# Editing a nanobody against a CinA family protein

The target was a CinA family protein from an unclassified Novosphingobium.

Target sequence: MLEVLAAVGAEAGALLKQRQETIAVVDGSTGGLISASLLAMPGASAFYLGGGVIYTLKGRRMVLGHAPGSLRGYTSAQEDYALAQARLMRERYGSDWAIAETGASGGSSHPLGVASGTSAIGVVGPDGIEASVRLTTESDDRLANMQAFTSAALILLRDTLAAHSGA

Starting nanobody, numbered sequentially like the target: QVQLQESGGGLVQPGGSLRLSCAASGSTEPFDAMGWYRQDPGKGRELVALILLNGFPAYAGSVKGRFTISRDNAKNTVYLEMSSLKPEDTAVYYCNAFRLRLGEESKNFWGQGTQVTVSS

Modelled complex:
């Protein structure tokens, strides 16, 4: 599984390296796979500044460093929430880019209001560049969902980088 | 409505070959990624191979050099050529397609699965 995801991650990593730009990462339900896929590329220290896995509200505060209550009203697996996390992470790390994922990978228990197999990904970059998607897999297979969400995140990142060539 | 239909599974001896196909209906545009997962009983599905819209392929280490993924965007179809098959390749193989939609809901689509059995 990681070798496939790392190959996709290297596509995005190559664009970041070519642009001489940096990225910070928030993994949610992806569990660290976005970071791992980018870090698997040799020379990733040229573009990868850091990241965090946010799985709980306490973890969210620790990773994002946000003011108490400033993220009130957001729900998991929503695009505005993914973008809010990416903006905070971009500012906290001082990176050129940030990517954030928030979702529900499934298994046995789901929070109210978030269906299994749902994720949102947000990418933020220079000059006000933002892109986001919401993804459904219609599956309760946790392992498959984590891989699908990671693939979607890496594809969104690559496409956003490619569409906004460095001037 | 997008539907994925796999074909080409079956029983084969070790060292044999199979070609899986997965045709998408209900969409006129190509998918951003198509691929194959496989599932052993009692386990989650694992990504085996993925091919991006531009033709870039990626493989799991256990199948690299033995499997070849390809796609025909005009037919909205993905293929998996499997050679040098081993008993460990026995699984249900699921087609997957991903369509990225900015400003709308993006979706992963799944086929129903096709059984591949490698035994003497």
């Amino acid at each position: 599984m990681l070798e496939v995801l790392a190959a996709v991650g290297a596509e995005a990593g190559a664009l970041l390296k070519q642009r001489q730009e940096t990225i910070a990462v928030v993994d949610g339900s992806t569990g660290g796979l976005i970071s791992a896929s980018l870090l698997a590329m040799p020379g990733a220290s040229a573009f990868y500044l850091g990241g965090g896995v946010i799985y709980t509200l306490k973890g969210r505060r620790m990773v994002l460093g946000h003011a108490p209550g400033s993220l009130r009203g957001y729900t998991s697996a929503q695009e505005d929430y993914a973008l809010a996390q990416a903006r905070l992470m971009r500012e906290r790390y001082g990176s050129d880019w940030a990517i954030a994922e928030t979702g529900a990978s499934g298994g046995s228990s789901h929070p109210l209001g978030v269906a299994s197999g749902t994720s949102a990904i947000g990418v933020v970059g220079p000059d006000g560049i933002e892109a986001s998607v919401r993804l459904t897999t219609e599956s309760d297979d946790r392992l498959a969902n984590m891989q699908a969400f990671t693939s979607a995140a890496l594809i969104l990142l690559r496409d956003t980088l490619a569409a906004h060539s460095g001037a | 409505q997008v539907q994925l239909q796999e074909s080409g599974g079956g029983l084969v001896q070790p060292g044999g070959s199979l070609r899986l196909s997965c045709a998408a209906s209900g969409s006129t545009e190509p998918f951003d990624a198509m691929g194959w997962y496989r599932q052993d009983p009692g386990k989650g599905r694992e990504l085996v191979a993925l091919i991006l819209l531009n033709g870039f392929p990626a493989y799991a280490g256990s199948v690299k050099g033995r499997f070849t993924i390809s796609r025909d965007n005009a037919k909205n179809t993905v293929y998996l050529e499997m050679s040098s098959l081993k008993p460990e390749d026995t699984a249900v193989y699921y087609c997957n397609a991903f369509r990225l939609r900015l400003g709308e809901e993006s979706k992963n689509f799944w086929g129903q699965g096709t059984q591949v059995t490698v035994s003497s």

All structures and binding effects described here were predicted by computation, and none is an experimental finding.

## Step 1: L52->F

The binder's L52, in CDR2, rested against I155 on a target helix. Under L52->F, the predicted interface became much weaker than that of the template, the best design so far. The variant could not be placed reliably on the target, perhaps because a rigid ring fitted this spot less well than leucine.

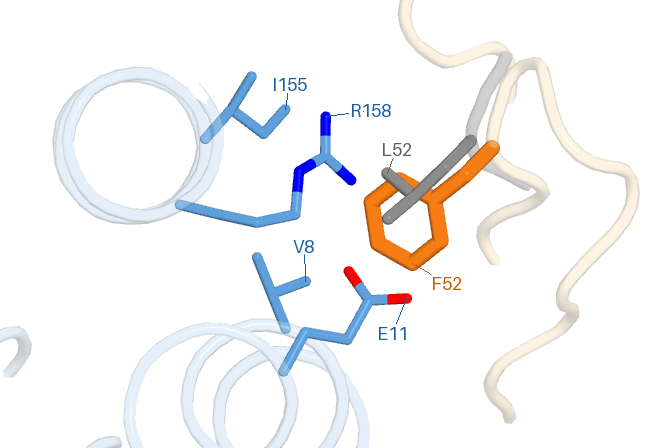
L52->F near target V8, E11, I155 and R158, with the old side chain gray, the new one orange and target residues blue. The close-ups each come from a single predicted structure, whose polar contacts are dashed; the text goes by what most predictions agree on, which may be fewer bonds.

## Step 2: L50->I/A58->S/L100->M/S106->N

In CDR2, L50 grazed target V4, V8 and S151, and A58 lay against V4. In CDR3, L100 contacted target V133 and L156, while S106 touched L135 and made backbone hydrogen bonds with R134 and T136. The mutant's predicted binding was greatly diminished. Its position on the target was uncertain, and no single edit could be blamed.

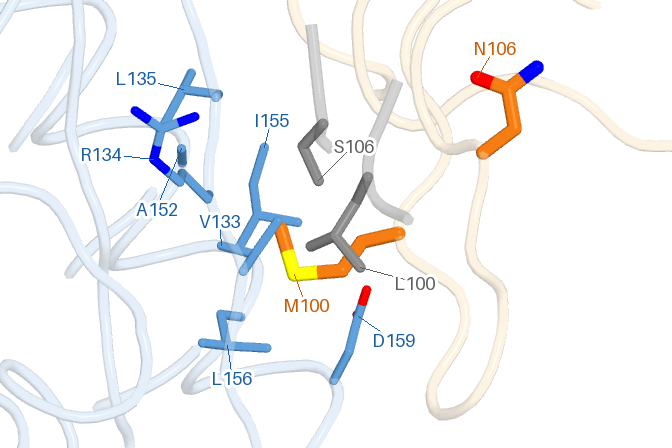
L100->M and S106->N near target V133, R134, L135 and L156.

## Step 3: N54->W

N54, in CDR2, lightly touched target E11 and R158. The predicted affinity conferred by N54->W trailed the template's by far. No dependable binding arrangement emerged. A large aromatic group may have been ill suited to a site between charged side chains.

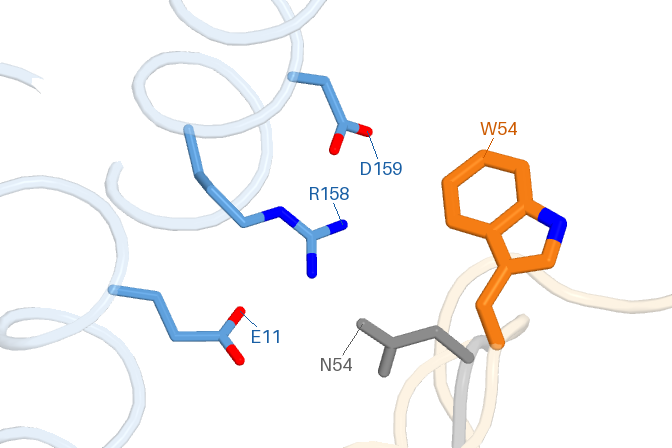
N54->W near target E11, R158 and D159.

## Step 4: L50->R/F56->L/L102->K/S106->R

L50 grazed target V4, V8 and S151, and its CDR2 neighbor F56 lay against A7 and E11. In CDR3, L102 brushed target S132, V133 and L156, and S106 paired with the strand at R134 and T136. The computed change in binding was a large decrease, and the complex was poorly defined. Placing positive charges beside largely nonpolar surface may have been costly, although the edits were not separated.

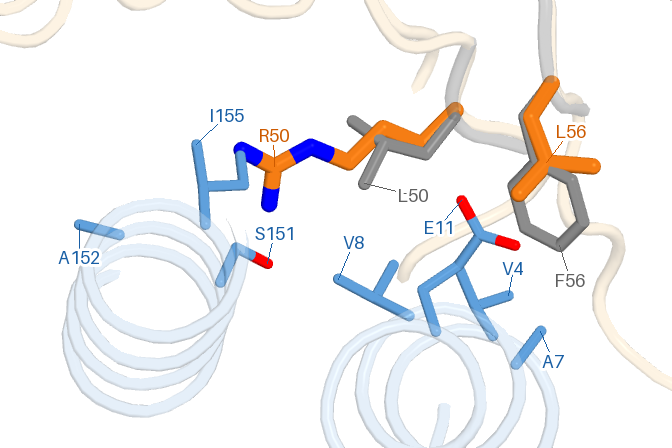
F56->L and L50->R near target V4, A7, V8 and E11, with the variant laid onto the earlier pose.

## Step 5: N54->G/L102->V/E105->T/S106->Q

N54 and L102 touched the target only lightly. In CDR3, E105 formed a salt bridge with target R134 and a hydrogen bond with T136, and S106 lay against L135. Under these edits, the modelled interface became much weaker.

G54 had no lasting contact, and V102 only grazed target S132. T105 hydrogen-bonded to R134 but could not form the salt bridge, while Q106 kept the backbone bonds and lost L135. Contacts shifted elsewhere too, so the lost charge pair was only one possible cause.

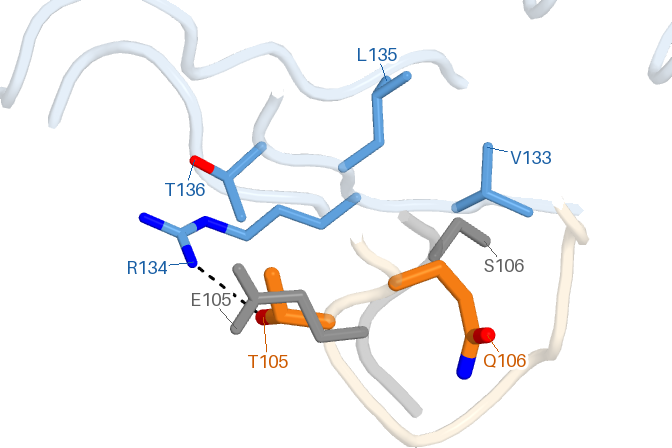
S106->Q and E105->T beside target V133, R134, L135 and T136.

## Step 6: E105->P

This edit changed only E105, the partner of target R134 and T136. Predicted binding of the mutant was sharply diminished. P105 merely brushed R134. Proline lacks a charge and restricts the backbone, so it probably removed useful polar bonds and may also have strained the loop.

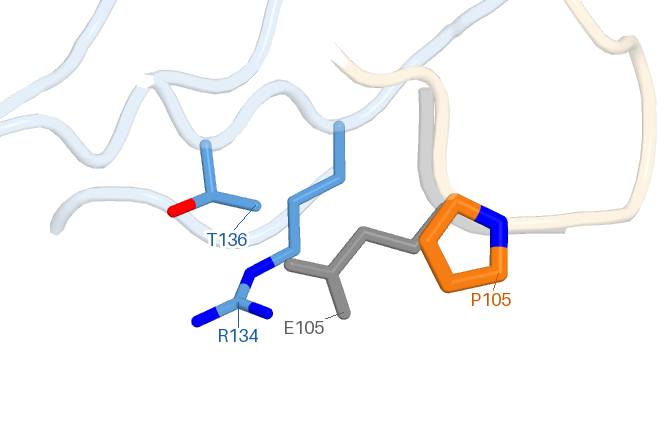
E105->P beside target R134 and T136.

## Step 7: E104->M

E104, in CDR3, had no persistent contact with the target. The affinity predicted for E104->M fell far below the template's, and the variant found no reliable placement. The contacts did not explain this result.

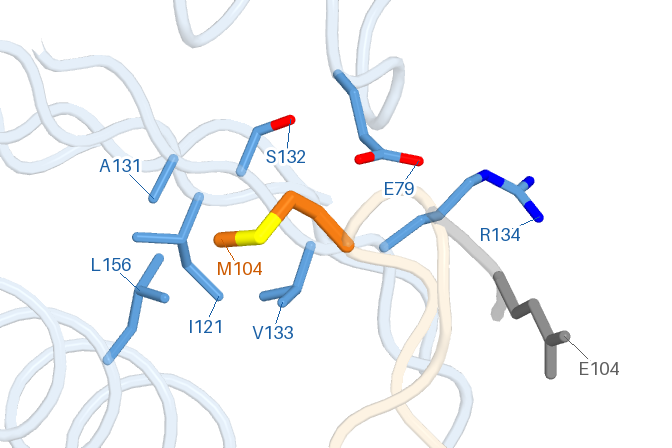
E104->M near target S132, V133 and R134, with the variant laid onto the earlier pose.

## Step 8: K107->R

K107, in CDR3, lightly touched target L135, T136 and E138. The computed change in binding was an increase. R107 formed a salt bridge with E138, a loop residue that arginine's longer reach and broad charged tip may have made easier to engage. This variant became the template.

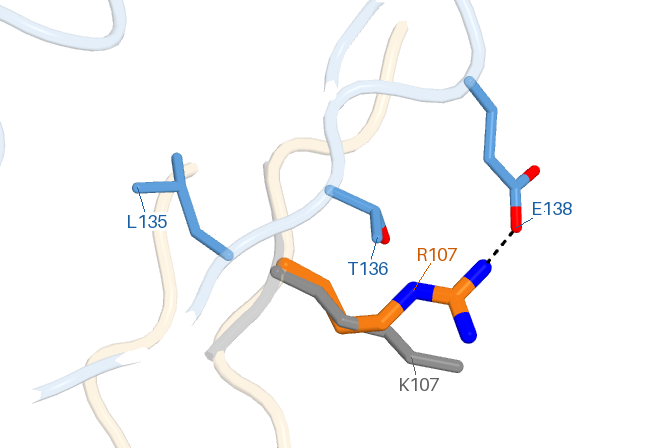
K107->R beside target L135, T136 and E138.

## Step 9: Y59->L/L100->V/E105->R/S106->E

Y59, in CDR2, grazed target E3 and V4. L100 contacted V133 and L156, and E105 and S106 held the target strand around R134. Under these edits, the predicted interface became much weaker.

The nanobody took a different pose, with L59 bonded to the backbone of target T136 and V100 near E3, V4 and A7. R105 and E106 made no lasting contact. Reversing the charge opposite R134 may have helped dislodge CDR3.

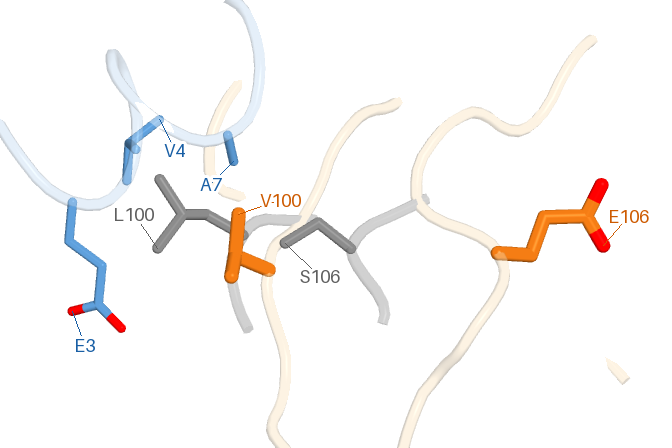
L100->V and S106->E, with target E3, V4 and A7 drawn and the old binder laid onto the new pose.

## Step 10: N108->V

N108, in CDR3, made a backbone hydrogen bond with target T136 and lay against T137. The mutant's predicted binding was enhanced.

V108 kept both interactions and added contact with L135. Valine is nonpolar and favors an extended backbone, which plausibly suited this strand pairing. Nearby, the binder's L100 gained target A152 and I155 and F98 gained S151, though F98 lost L135, L50 loosened from V4, and W110 lost its hydrogen bond to T137. The edit joined K107->R in the template.

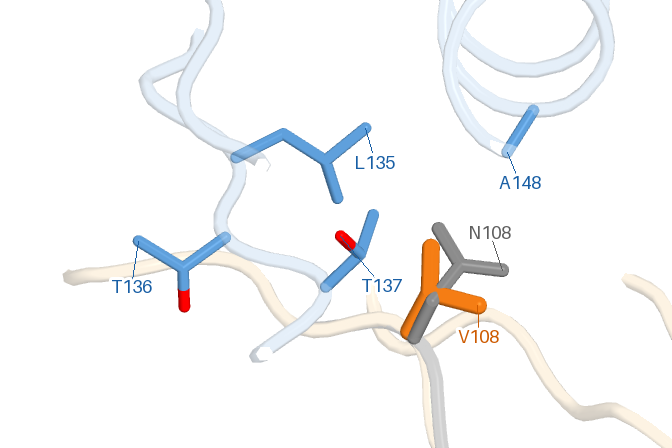
N108->V near target L135, T136, T137 and A148.

## Step 11: R107->L

R107 now hydrogen-bonded to target T136 as well as pairing with E138. The predicted affinity conferred by R107->L roughly equalled the template's. L107 only brushed those residues, but the binder's E105 gained a hydrogen bond to T136, perhaps compensating. The salt bridge thus appeared dispensable in this template and may not have been the whole reason for the gain in step 8. R107 was retained.

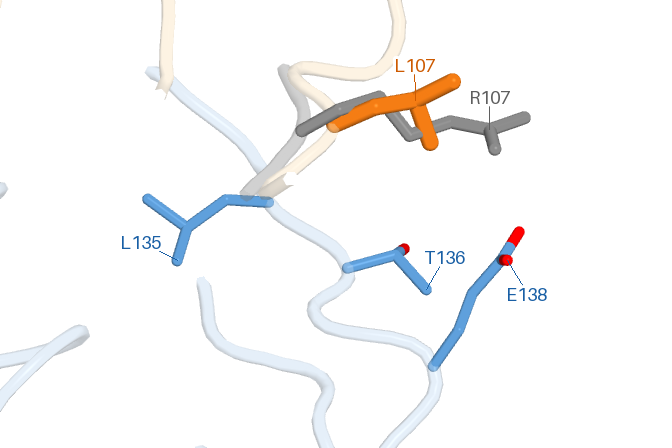
R107->L beside target L135, T136 and E138.

## Step 12: L52->F

L52 still rested against target I155 when this edit was tried on the updated template. The computed change in binding was a large decrease. This time F52 could be seen contacting both V8 and I155, while the binder's F56 lost A7. The ring may have crowded its neighbor, so that an added contact did not mean a better fit.

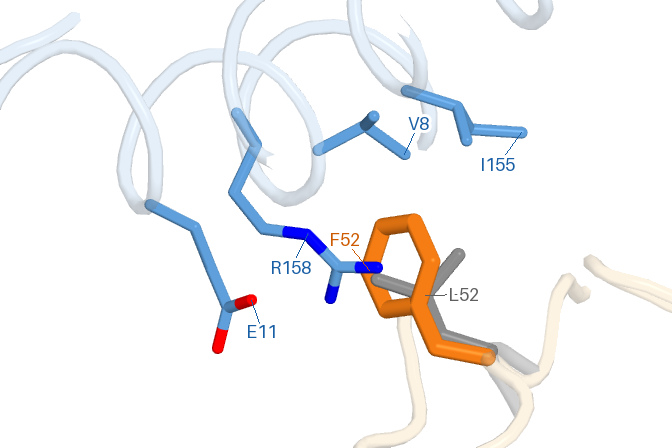
L52->F near target V8, E11, I155 and R158.

## Step 13: L52->W/Y59->A/F98->L/S106->V

L52 touched target I155, Y59 grazed E3 and V4, and S106 paired with the strand. F98, in CDR3, covered A148, S151 and A152 on a target helix. Under these edits, the predicted interface became much weaker, with no well-defined complex. Excess bulk at position 52 would agree with both phenylalanine results, but the other edits may also have contributed.

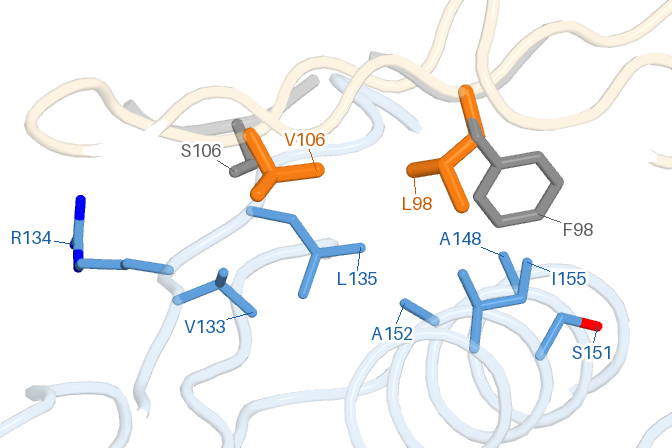
S106->V and F98->L near target R134, L135, A148, S151 and A152.

## Step 14: L50->F/Y59->V/S106->G/R107->G

L50 and Y59 both grazed target V4. S106 bonded to the backbone of R134 and T136, and R107 engaged T136 and E138. The mutant's predicted binding was greatly diminished.

F50 pressed against target V4, V8, S151 and I155, and V59 still brushed V4. G106 kept only the bond to R134, and G107 merely grazed T136. Adjacent glycines may have made CDR3 too flexible to pair well with the strand.

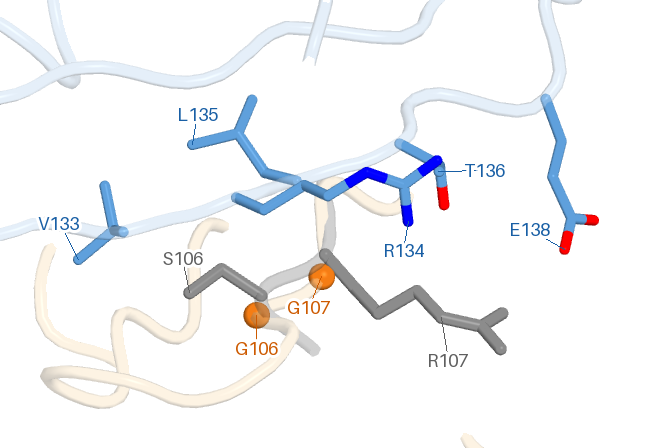
S106->G and R107->G beside target R134, L135, T136 and E138.

## Step 15: S106->T

S106 lay against target L135 and bonded to the backbone of R134 and T136. The affinity predicted for S106->T about matched the template's. T106 kept all these interactions, although the binder's L100 lost target A152. Because the bonds used the main chain, a similar small side chain could probably serve equally well. S106 stayed.

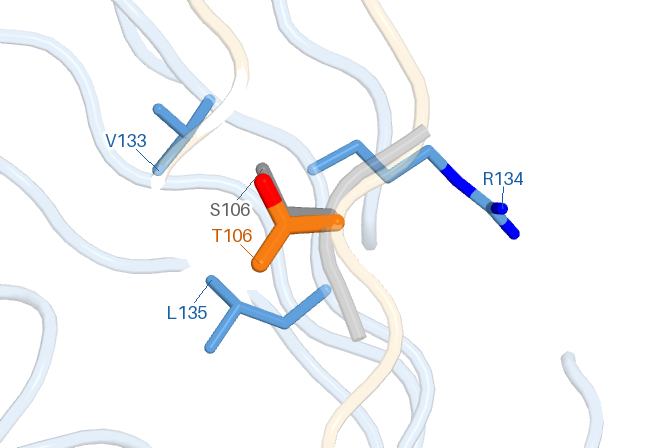
S106->T beside target V133, R134 and L135.

## Step 16: A33->T/F56->R/Y59->R/L100->F

A33, in CDR1, brushed target I155. F56 lay against A7 and E11, Y59 grazed E3 and V4, and L100 contacted A152 and I155. The computed change in binding was a decrease.

T33 settled against target I155, and F100 additionally reached V133 and L156. R56 formed a salt bridge with E11 but lost A7, while R59 remained peripheral. Giving up the ring at position 56 or crowding position 100 may have outweighed the new contacts, and the template was kept.

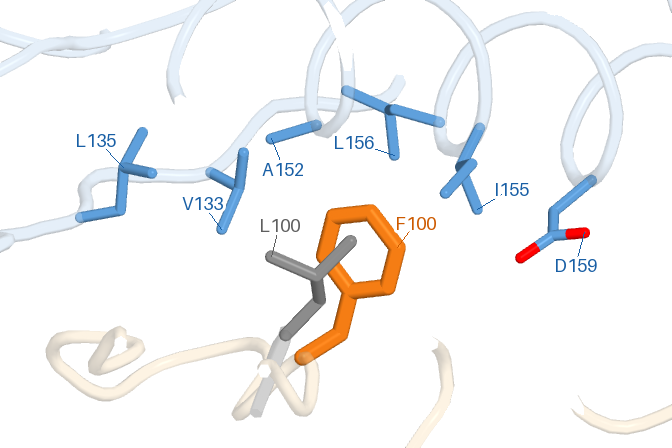
L100->F near target V133, A152, I155 and L156.

## Step 17: A33->Q/N54->D/R101->H/E104->R

All of these residues touched the target only lightly: A33 at I155, N54 at R158, and, in CDR3, R101 at V133 and E104 at R134. Under the edits, the predicted interface became stronger.

Q33 hydrogen-bonded to target S151 and lay against I155. D54 formed a salt bridge with R158, despite sitting near the like-charged E11. H101 and R104 stayed peripheral. Elsewhere, the binder's G103 gained a backbone bond with target S132 and L50 closed against V4 and V8, while F98 lost S151 and S106 lost L135. The new polar bonds offered a plausible explanation, but no edit was tested alone. All were carried forward.

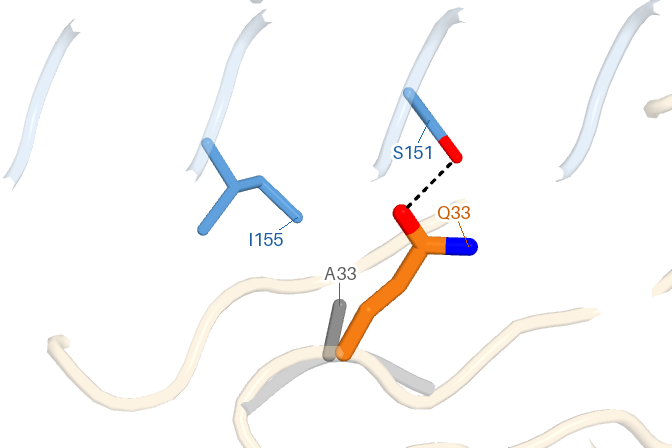
A33->Q beside target S151 and I155.

## The final design

The best design overall carried A33->Q/N54->D/R101->H/E104->R/K107->R/N108->V. Its predicted binding was far better than that of the starting nanobody, and its interface was modelled with confidence.

Final sequence: QVQLQESGGGLVQPGGSLRLSCAASGSTEPFDQMGWYRQDPGKGRELVALILLDGFPAYAGSVKGRFTISRDNAKNTVYLEMSSLKPEDTAVYYCNAFRLHLGRESRVFWGQGTQVTVSS

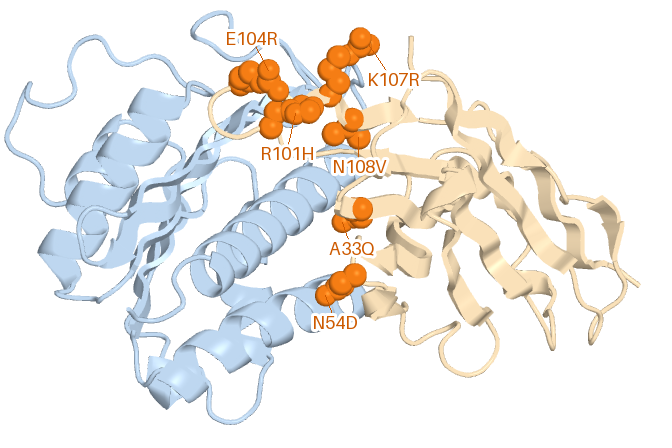
The whole final complex, with the target pale blue, the binder pale orange and side chains that differ from the start as orange spheres.

## What this target wants from a binder

The predictions favored a CDR3 paired with the target strand through the backbones of binder residues 103, 106 and 108. Along it, they favored glutamate at 105 opposite target R134, serine or threonine at 106, and valine at 108. At 107, arginine improved on lysine, although leucine later did about as well.

On the target's helices, the favored design kept nonpolar side chains: L50 against V4 and V8, L52 against I155, F56 against A7 and E11, and F98 and L100 around A152, I155 and L156. Framework residues Y37, R45, E46, L47 and W110 held the target's D141 to Q147 region and were never varied. Q33 opposite target S151 and D54 opposite R158 were favored only as part of a group.

The predictions argued against aromatic bulk at binder position 52, tryptophan at 54, methionine at 104 and proline at 105. Less directly, they discouraged reversing the charge at 105 or placing glycines at 106 and 107. Extra contacts alone were no guarantee of better predicted binding.